Designing a minibinder for a YCII-related protein

An arginine on one of the target's helices sits amid the binding site, between a patch of nonpolar side chains and a set of strands. The target is a YCII-related domain-containing protein from Novosphingobium sp. Gsoil 351, and the binder is a helical protein of 71 residues. Every structure here is a model, and every outcome comes from calculation rather than from measured affinity.

Target sequence: MIPSRQRKIGMKYFFVQGEYSIPFTELTKLSDLVAEHRAYVQQAYDDGHYLLSGPEVPADTGVVIARAPSRTLLNELMEREPFVRDGKVRISRVVEFVPARHRPQIEDWVVG

Starting binder: PTLDELVQELEREYLWAPPDVGDADLQRAQRVAERAAREGESEEAREIARRLLDYFQRDQREAERRRARRN

Folding the sequences together gives this model.
């Protein structure tokens, strides 16, 4: 069988985990910051950086499966995120991994 | 689950991003938030509900802006 696609050359893939630096109930009241954060996340999806994200269970903030050309560029992307930028969330874990296997439904994100 | 509990769960689920869900799921979330804004037992739940409705409206405006830019 001839392989139909390869991983995007020069792209790296990451699991990213955050942690709230202030109480969740205080963060949700910062309506303009929350709206800015939500728009930033949508842009990250639109730009192809994010594949999947959501709140931790039963825990603190959220996780993201992301890609970027380098760890340095990933860090810059995370640092510009409005909650991180303003000290409301800190990035607590970043794990680079190789997407050696993936379901066909996400192939365009992995190789495109 | 109570109406207050439902709206608190919705806030946690939707804080990080606009929902990427179908029209029916979004309409259901909007209906829960609308009910909780009127009928939430605690003032906290009613406030959460109002914030959720504001986020959903902002999400719609942002989505329309993105579609317009692509044209």
């Amino acid at each position: 069988m001839i392989p139909s696609r390869q991983r995007k050359i020069g792209m790296k893939y990451f699991f990213v985990q955050g942690e709230y630096s202030i109480p969740f109930t205080e963060l949700t009241k910062l309506s303009d910051l929350v709206a800015e954060h939500r728009a930033y996340v949508q842009q990250a999806y639109d730009d192809g950086h994010y594949l999947l994200s959501g709140p931790e269970v039963p825990a603190d903030t959220g996780v993201v499966i992301a890609r970027a050309p380098s760890r340095t560029l990933l860090n810059e992307l995370m640092e510009r995120e409005p909650f991180v930028r303003d000290g409301k969330v800190r990035i607590s874990r970043v794990v680079e991994f190789v997407p050696a296997r993936h379901r066909p439904q996400i192939e365009d994100w992995v190789v495109g | 689950p109570t109406l207050d509990e439902l709206v608190q769960e919705l806030e946690r689920e939707y804080l990080w991003a606009p929902p990427d869900v179908g029209d029916a799921d979004l309409q259901r979330a909007q209906r829960v938030a609308e009910r909780a804004a009127r009928e939430g037992e605690s003032e906290e739940a009613r406030e959460i509900a109002r914030r959720l409705l504001d986020y959903f409206q902002r999400d719609q405006r942002e989505a329309e802006r993105r579609r317009a830019r692509r044209n």

The binder meets the site with its first helix, the following loop and its third helix; the central arginine is target R38. Each mutant is made from the incumbent, the best design so far, and compared with it.

Binder E11, in the first helix, touches target F24 and hydrogen-bonds to T28. Loop residue P18 rests on target R38, and R66, in the third helix, forms a salt bridge with target D46. What do E11P, P18I and R66N do together? They are probably deleterious in the prediction, and the starting design stays. The mutant cannot be placed reliably. Proline cannot donate a backbone hydrogen bond, so it may disrupt the first helix.

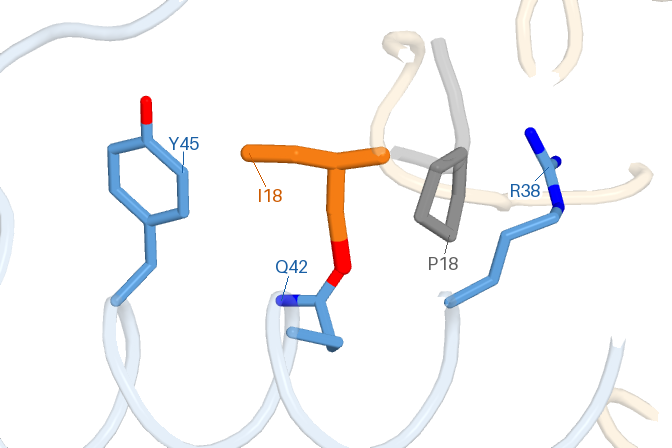
P18I is shown near target R38, Q42 and Y45, with the old side chain gray, the new one orange and the target's residues blue. In every panel, a dashed line is a polar contact in that particular model; a bond that most other predictions lack is treated as absent in the text.

Binder A17 hydrogen-bonds to target R38 through its backbone, while E44, in the third helix, grazes target T25. How do A17G and E44D fare alongside E11R, at the contact with F24 and T28? Predicted binding is weaker, and the incumbent remains. No dependable pose emerges. Arginine may be a poor stand-in for the acid, or glycine may loosen the loop.

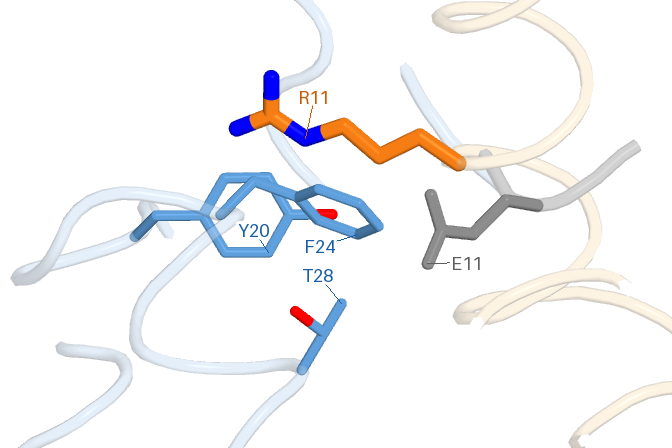
E11R is shown with target Y20, F24 and T28.

Binder W16, ending the first helix, hydrogen-bonds to target Y20, makes a backbone bond to H37 and touches G62. What follows from W16F with R66T, at the D46 salt bridge? The pair is predicted to be helpful and becomes the incumbent. F16 lies across target strand residues S53, G54 and P55, while T66 has no lasting contact. Glycine leaves the strand surface exposed, which plausibly suits a flat ring, and the salt bridge appears dispensable.

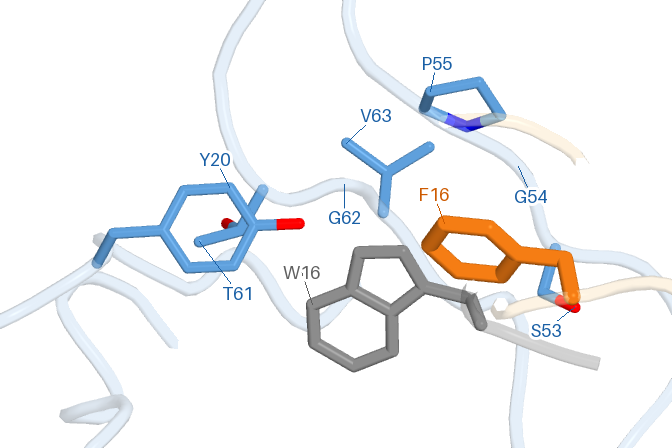
W16F is shown with target Y20, S53, G54, P55 and G62.

Binder E13, in the first helix, leans on target P55. Y55, in the third, hydrogen-bonds to the target's T28 backbone and touches S31 and V34. What is the effect of E13M and Y55Q? They are predicted to be neutral and are not kept. M13 still meets P55, Q55 bonds to the S31 backbone, and binder L15 gains contact with H37. One backbone partner may substitute for another.

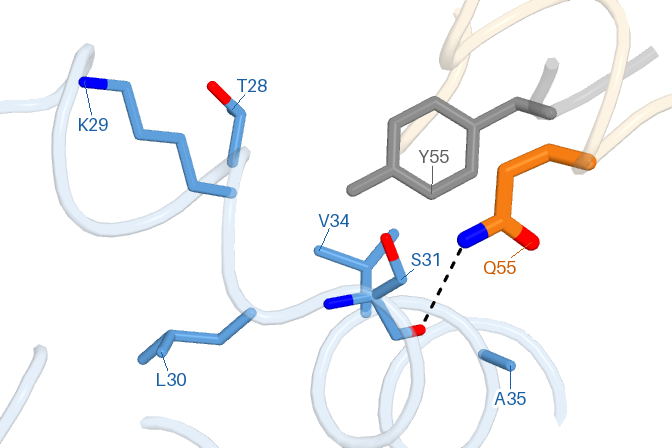
Y55Q is shown with target T28, S31 and V34.

Binder R51, in the third helix, hydrogen-bonds to target T28 and lies against K29, and loop residue D20 brushes target Q42. What if R51E and D20G accompany Y55Q? The mutant ranks far lower and is dropped. Its pose is uncertain. Since Y55Q was tolerated earlier, suspicion falls on the others, especially R51E, which replaces a hydrogen-bond donor with an acceptor.

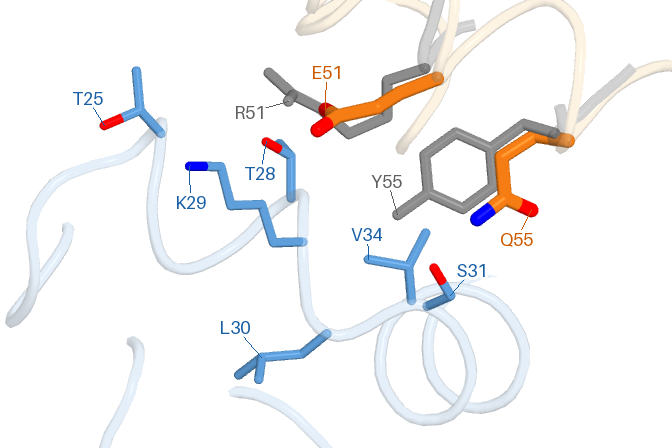
Y55Q and R51E are shown with target T28, K29, S31 and V34.

Binder L15, in the first helix, nestles among target F24, V34 and F83, its backbone bonded to H37. How does L15Y do with D20Q and E44Y, both at marginal contacts? Predicted binding is much weaker, so the incumbent holds. The model finds no convincing arrangement. Tyrosine may be too bulky for this nonpolar pocket.

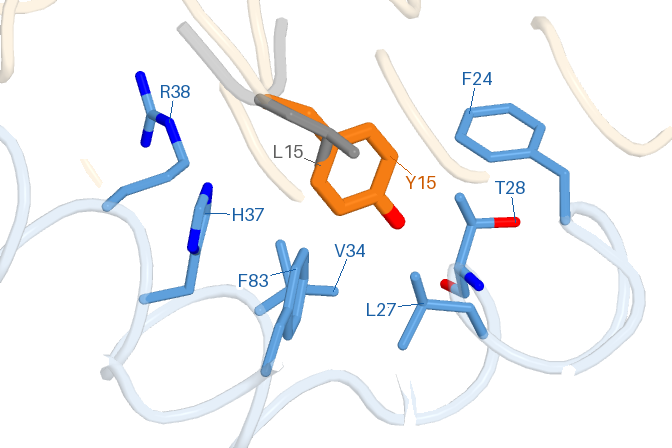
L15Y, laid onto the earlier design's pose, is shown with target F24, V34, H37 and F83.

Binder E13 touches target P55, whereas A24, in the second helix, makes no regular target contact. What comes of E13A and A24G? They are predicted to be very harmful and are discarded. There is no trustworthy pose to inspect. Alanine may fall short of P55, and glycine may destabilize the second helix.

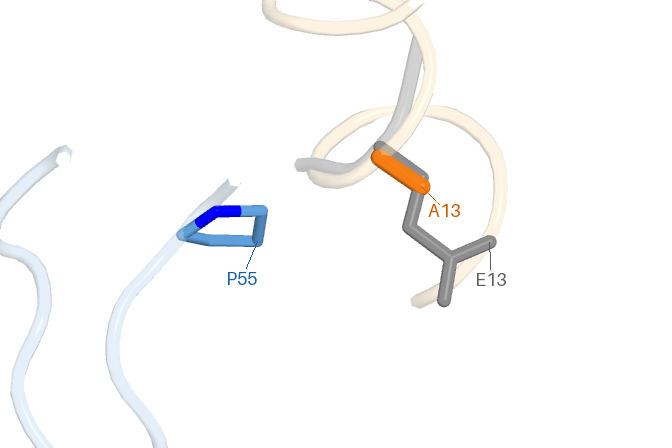
E13A is shown beside target P55.

Binder F16 covers target S53, G54 and P55, and R51 engages T28 and K29. Where do F16S and R51Q leave the design? It ranks far below the incumbent, which stays. Its placement is unresolved. Serine cannot cover the strand as a ring does, and glutamine lacks arginine's reach, so either loss could matter.

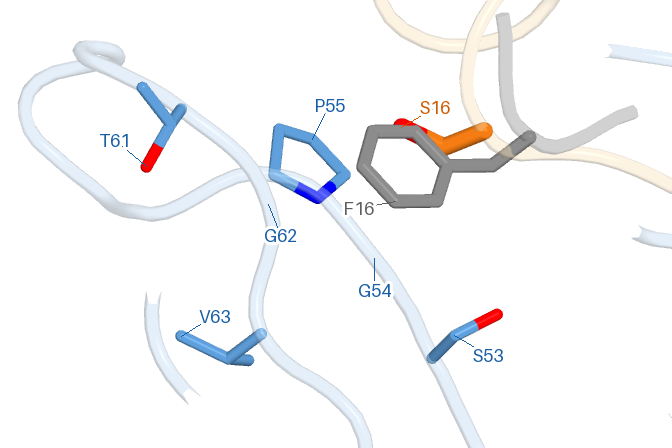
F16S is shown with target S53, G54, P55 and G62.

With binder L15 in the F24 pocket and R51 bonded to T28, what do L15K and R51F bring? The prediction is strongly deleterious, and neither is retained. The complex has no reliable geometry. Lysine would bury a charge among nonpolar groups, and phenylalanine's side chain cannot hydrogen-bond to T28.

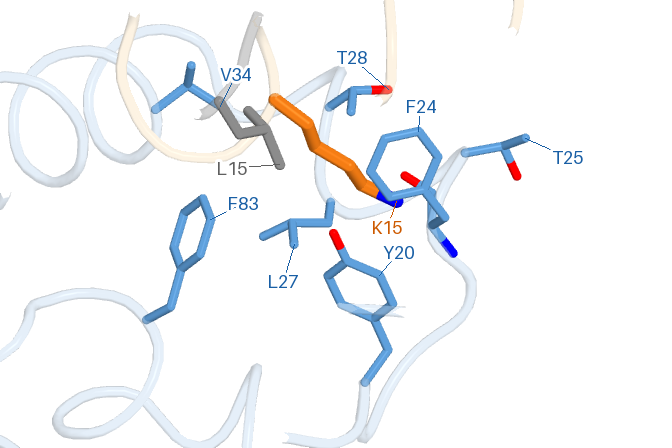
L15K, overlaid on the earlier design's pose, is shown with target F24, V34 and F83.

Binder E11 contacts target F24 and T28, next to L15 in its pocket. What happens with the shorter side chains of E11D and L15V? The pair is predicted to be harmless, though it does not displace the incumbent. D11 keeps F24 but loses T28. V15 keeps F24, F83 and the H37 bond, while binder Y14 takes over contact with V34. The pocket seems to accept a smaller aliphatic residue, and E11's hydrogen bond looks optional.

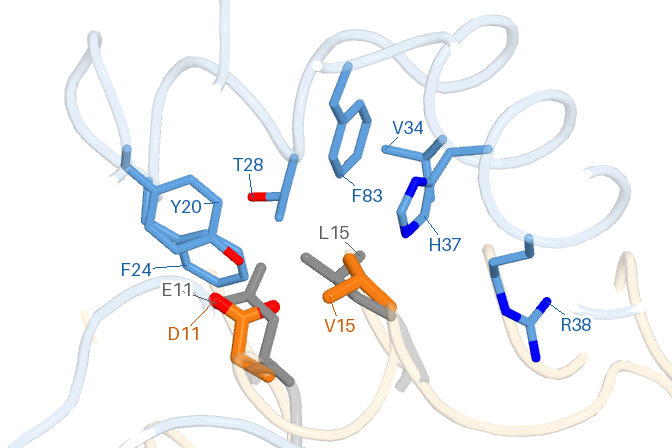
L15V and E11D are shown with target F24, T28, V34 and F83.

Binder R12, in the first helix, lies against target F24 and A59, near the L15 pocket, and Y55 bonds to the T28 backbone. How do R12K, L15F and Y55F perform? Predicted binding is far weaker, leaving the incumbent in place. No clear pose results. Although these substitutions look conservative, F15 adds bulk and F55 lacks the hydrogen-bonding hydroxyl.

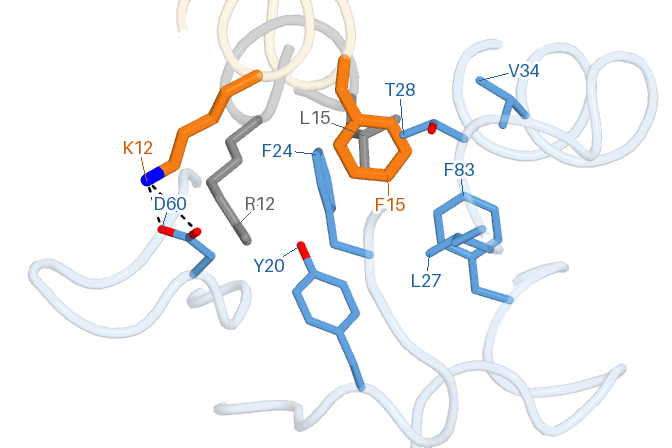
L15F and R12K are shown with target F24, V34, D60 and F83.

Suppose binder Y55 is left alone, and R12E, at the F24 and A59 contact, is paired with L15F in the pocket. What then? This mutant also ranks far lower and is set aside, again without a credible pose. Every aromatic tried at position 15 has accompanied a large drop, which suggests crowding, though none was tested alone.

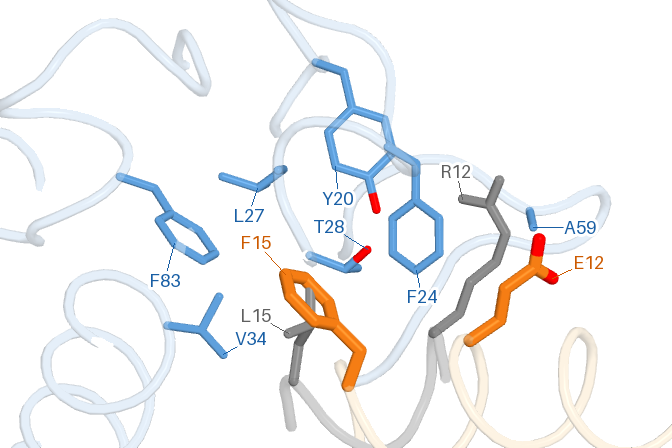
L15F and R12E are shown with target F24, V34, A59 and F83.

Binder F16 sits over target S53 to P55, the A17 backbone bonds to R38, and loop residue P19 touches Q42. What do F16W, A17M and P19I produce? The combination is predicted to be beneficial and is the new incumbent. W16 retains the strand contacts and adds V41, G62 and V64, without its original bond to Y20. M17 preserves the backbone bond, I19 lies against R38, and binder R12 reaches P55. Broader nonpolar coverage may explain the gain. Tryptophan was also in the lower-ranked starting design, so its value probably depends on its neighbors.

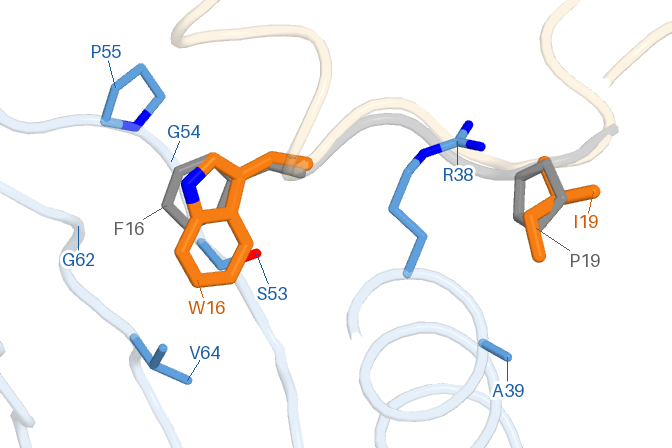
F16W and P19I are shown with target R38, S53, G54, P55, G62 and V64.

Binder L6, in the first helix, and D54 and T66, in the third, have no persistent target partners. What difference do L6R, D54R and T66R make? Predicted binding is stronger, and this mutant takes over as incumbent. None of the new arginines holds a target contact. Elsewhere, the I19 backbone gains a hydrogen bond to target Q42, and binder R58 loses its salt bridge with D32. These contacts do not clearly explain the gain.

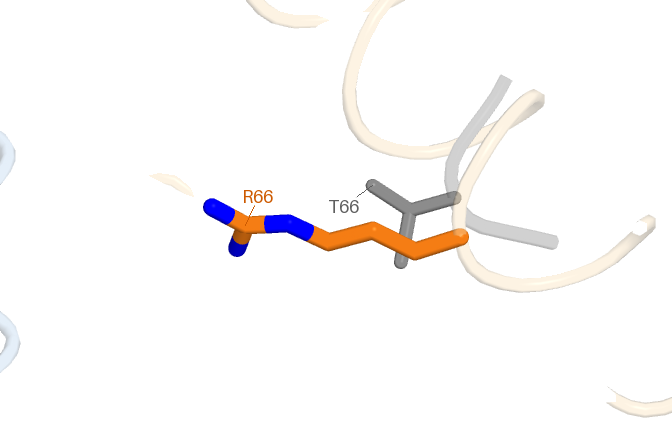
T66R is shown, with no target residue close enough to be drawn.

Binder W16 now spans the target's strands and V41, while A24 and third-helix I48 have no consistent target contact. What is the result of W16F, A24G and I48L? The mutant ranks much lower, and the incumbent survives. F16 loses V41 and V64, and L15 loses its contacts with H37, although R66 pairs with D46. The smaller ring may matter, but F16 served well earlier, and A24G has now appeared in two large declines.

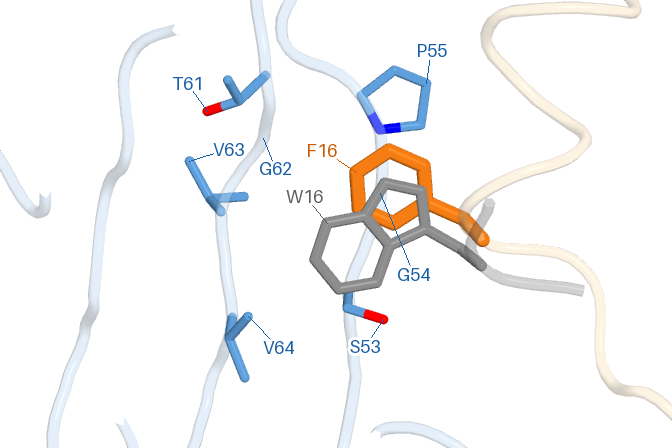
W16F is shown with target S53, G54, P55, G62 and V64.

Binder Y14, in the first helix, lies against target R38 and hydrogen-bonds to it through both backbone and side chain. E13 touches P55, and R58, in the third helix, bonds to the S31 backbone. How do E13Y, Y14F and R58W compare? They are predicted to be highly deleterious and are not adopted. Y13 keeps P55, F14 keeps R38 but without the side-chain bond, and W58 trades S31 for contact with A35. R66 again pairs with D46. The lost hydrogen bonds are a plausible cause.

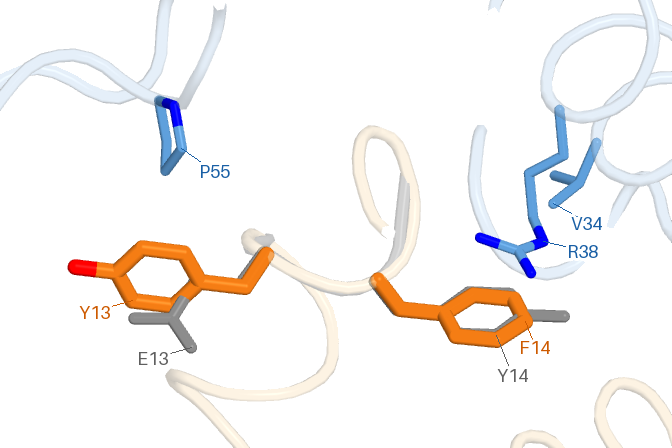
Y14F and E13Y are shown with target V34, R38 and P55.

Binder R12 stretches across target F24, P55 and A59, and Y55 engages T28, S31 and V34. What do R12I and Y55S yield? Predicted binding is weaker, so the incumbent stands. I12 no longer reaches A59 and S55 loses steady touch with the target, while binder R58 and R66 form salt bridges with D32 and D46. Unlike glutamine, serine is probably too short to reach the target's backbone.

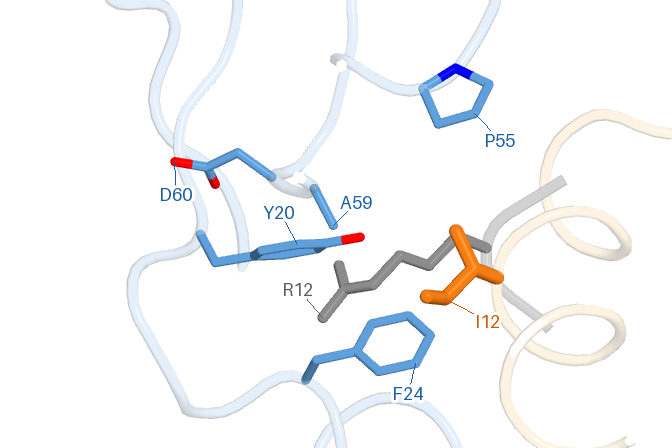
R12I is shown with target F24, P55 and A59.

The best design overall carries L6R, A17M, P19I and D54R, with W16 and R66 restored. It ranks far higher than the start, and its interface is modelled with confidence.

Final binder: PTLDERVQELEREYLWMPIDVGDADLQRAQRVAERAAREGESEEAREIARRLLRYFQRDQREAERRRARRN

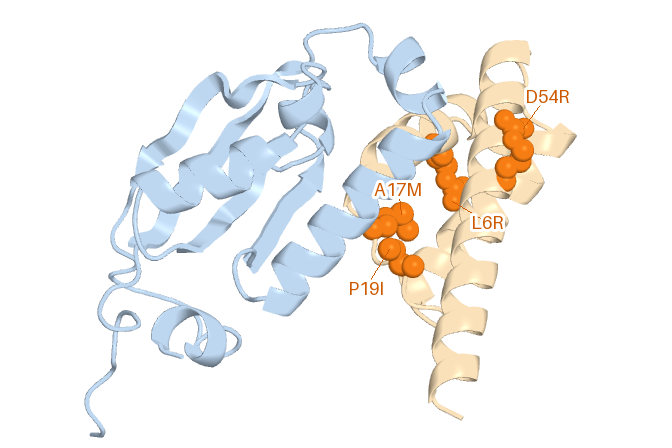
The final complex is shown with the target pale blue, the binder pale orange and the side chains that differ from the start as orange spheres.

The predictions favor a modest aliphatic residue at binder position 15, in the pocket by target F24 and F83, and an aromatic at 16 over the strands, preferably tryptophan alongside M17 and I19. They favor surrounding target R38 with Y14, backbone hydrogen bonds from the loop and a salt bridge from D59. Near target T28, they favor an acid at 11, arginine at 51 and a long hydrogen-bonding side chain at 55, with R12 spanning F24 to A59. Salt bridges to D32 and D46 appear optional. They disfavor aromatic or charged residues at 15, serine at 16, replacement of R51, and proline or glycine at the helical positions tested. Because substitutions always came in groups, these preferences remain inferences.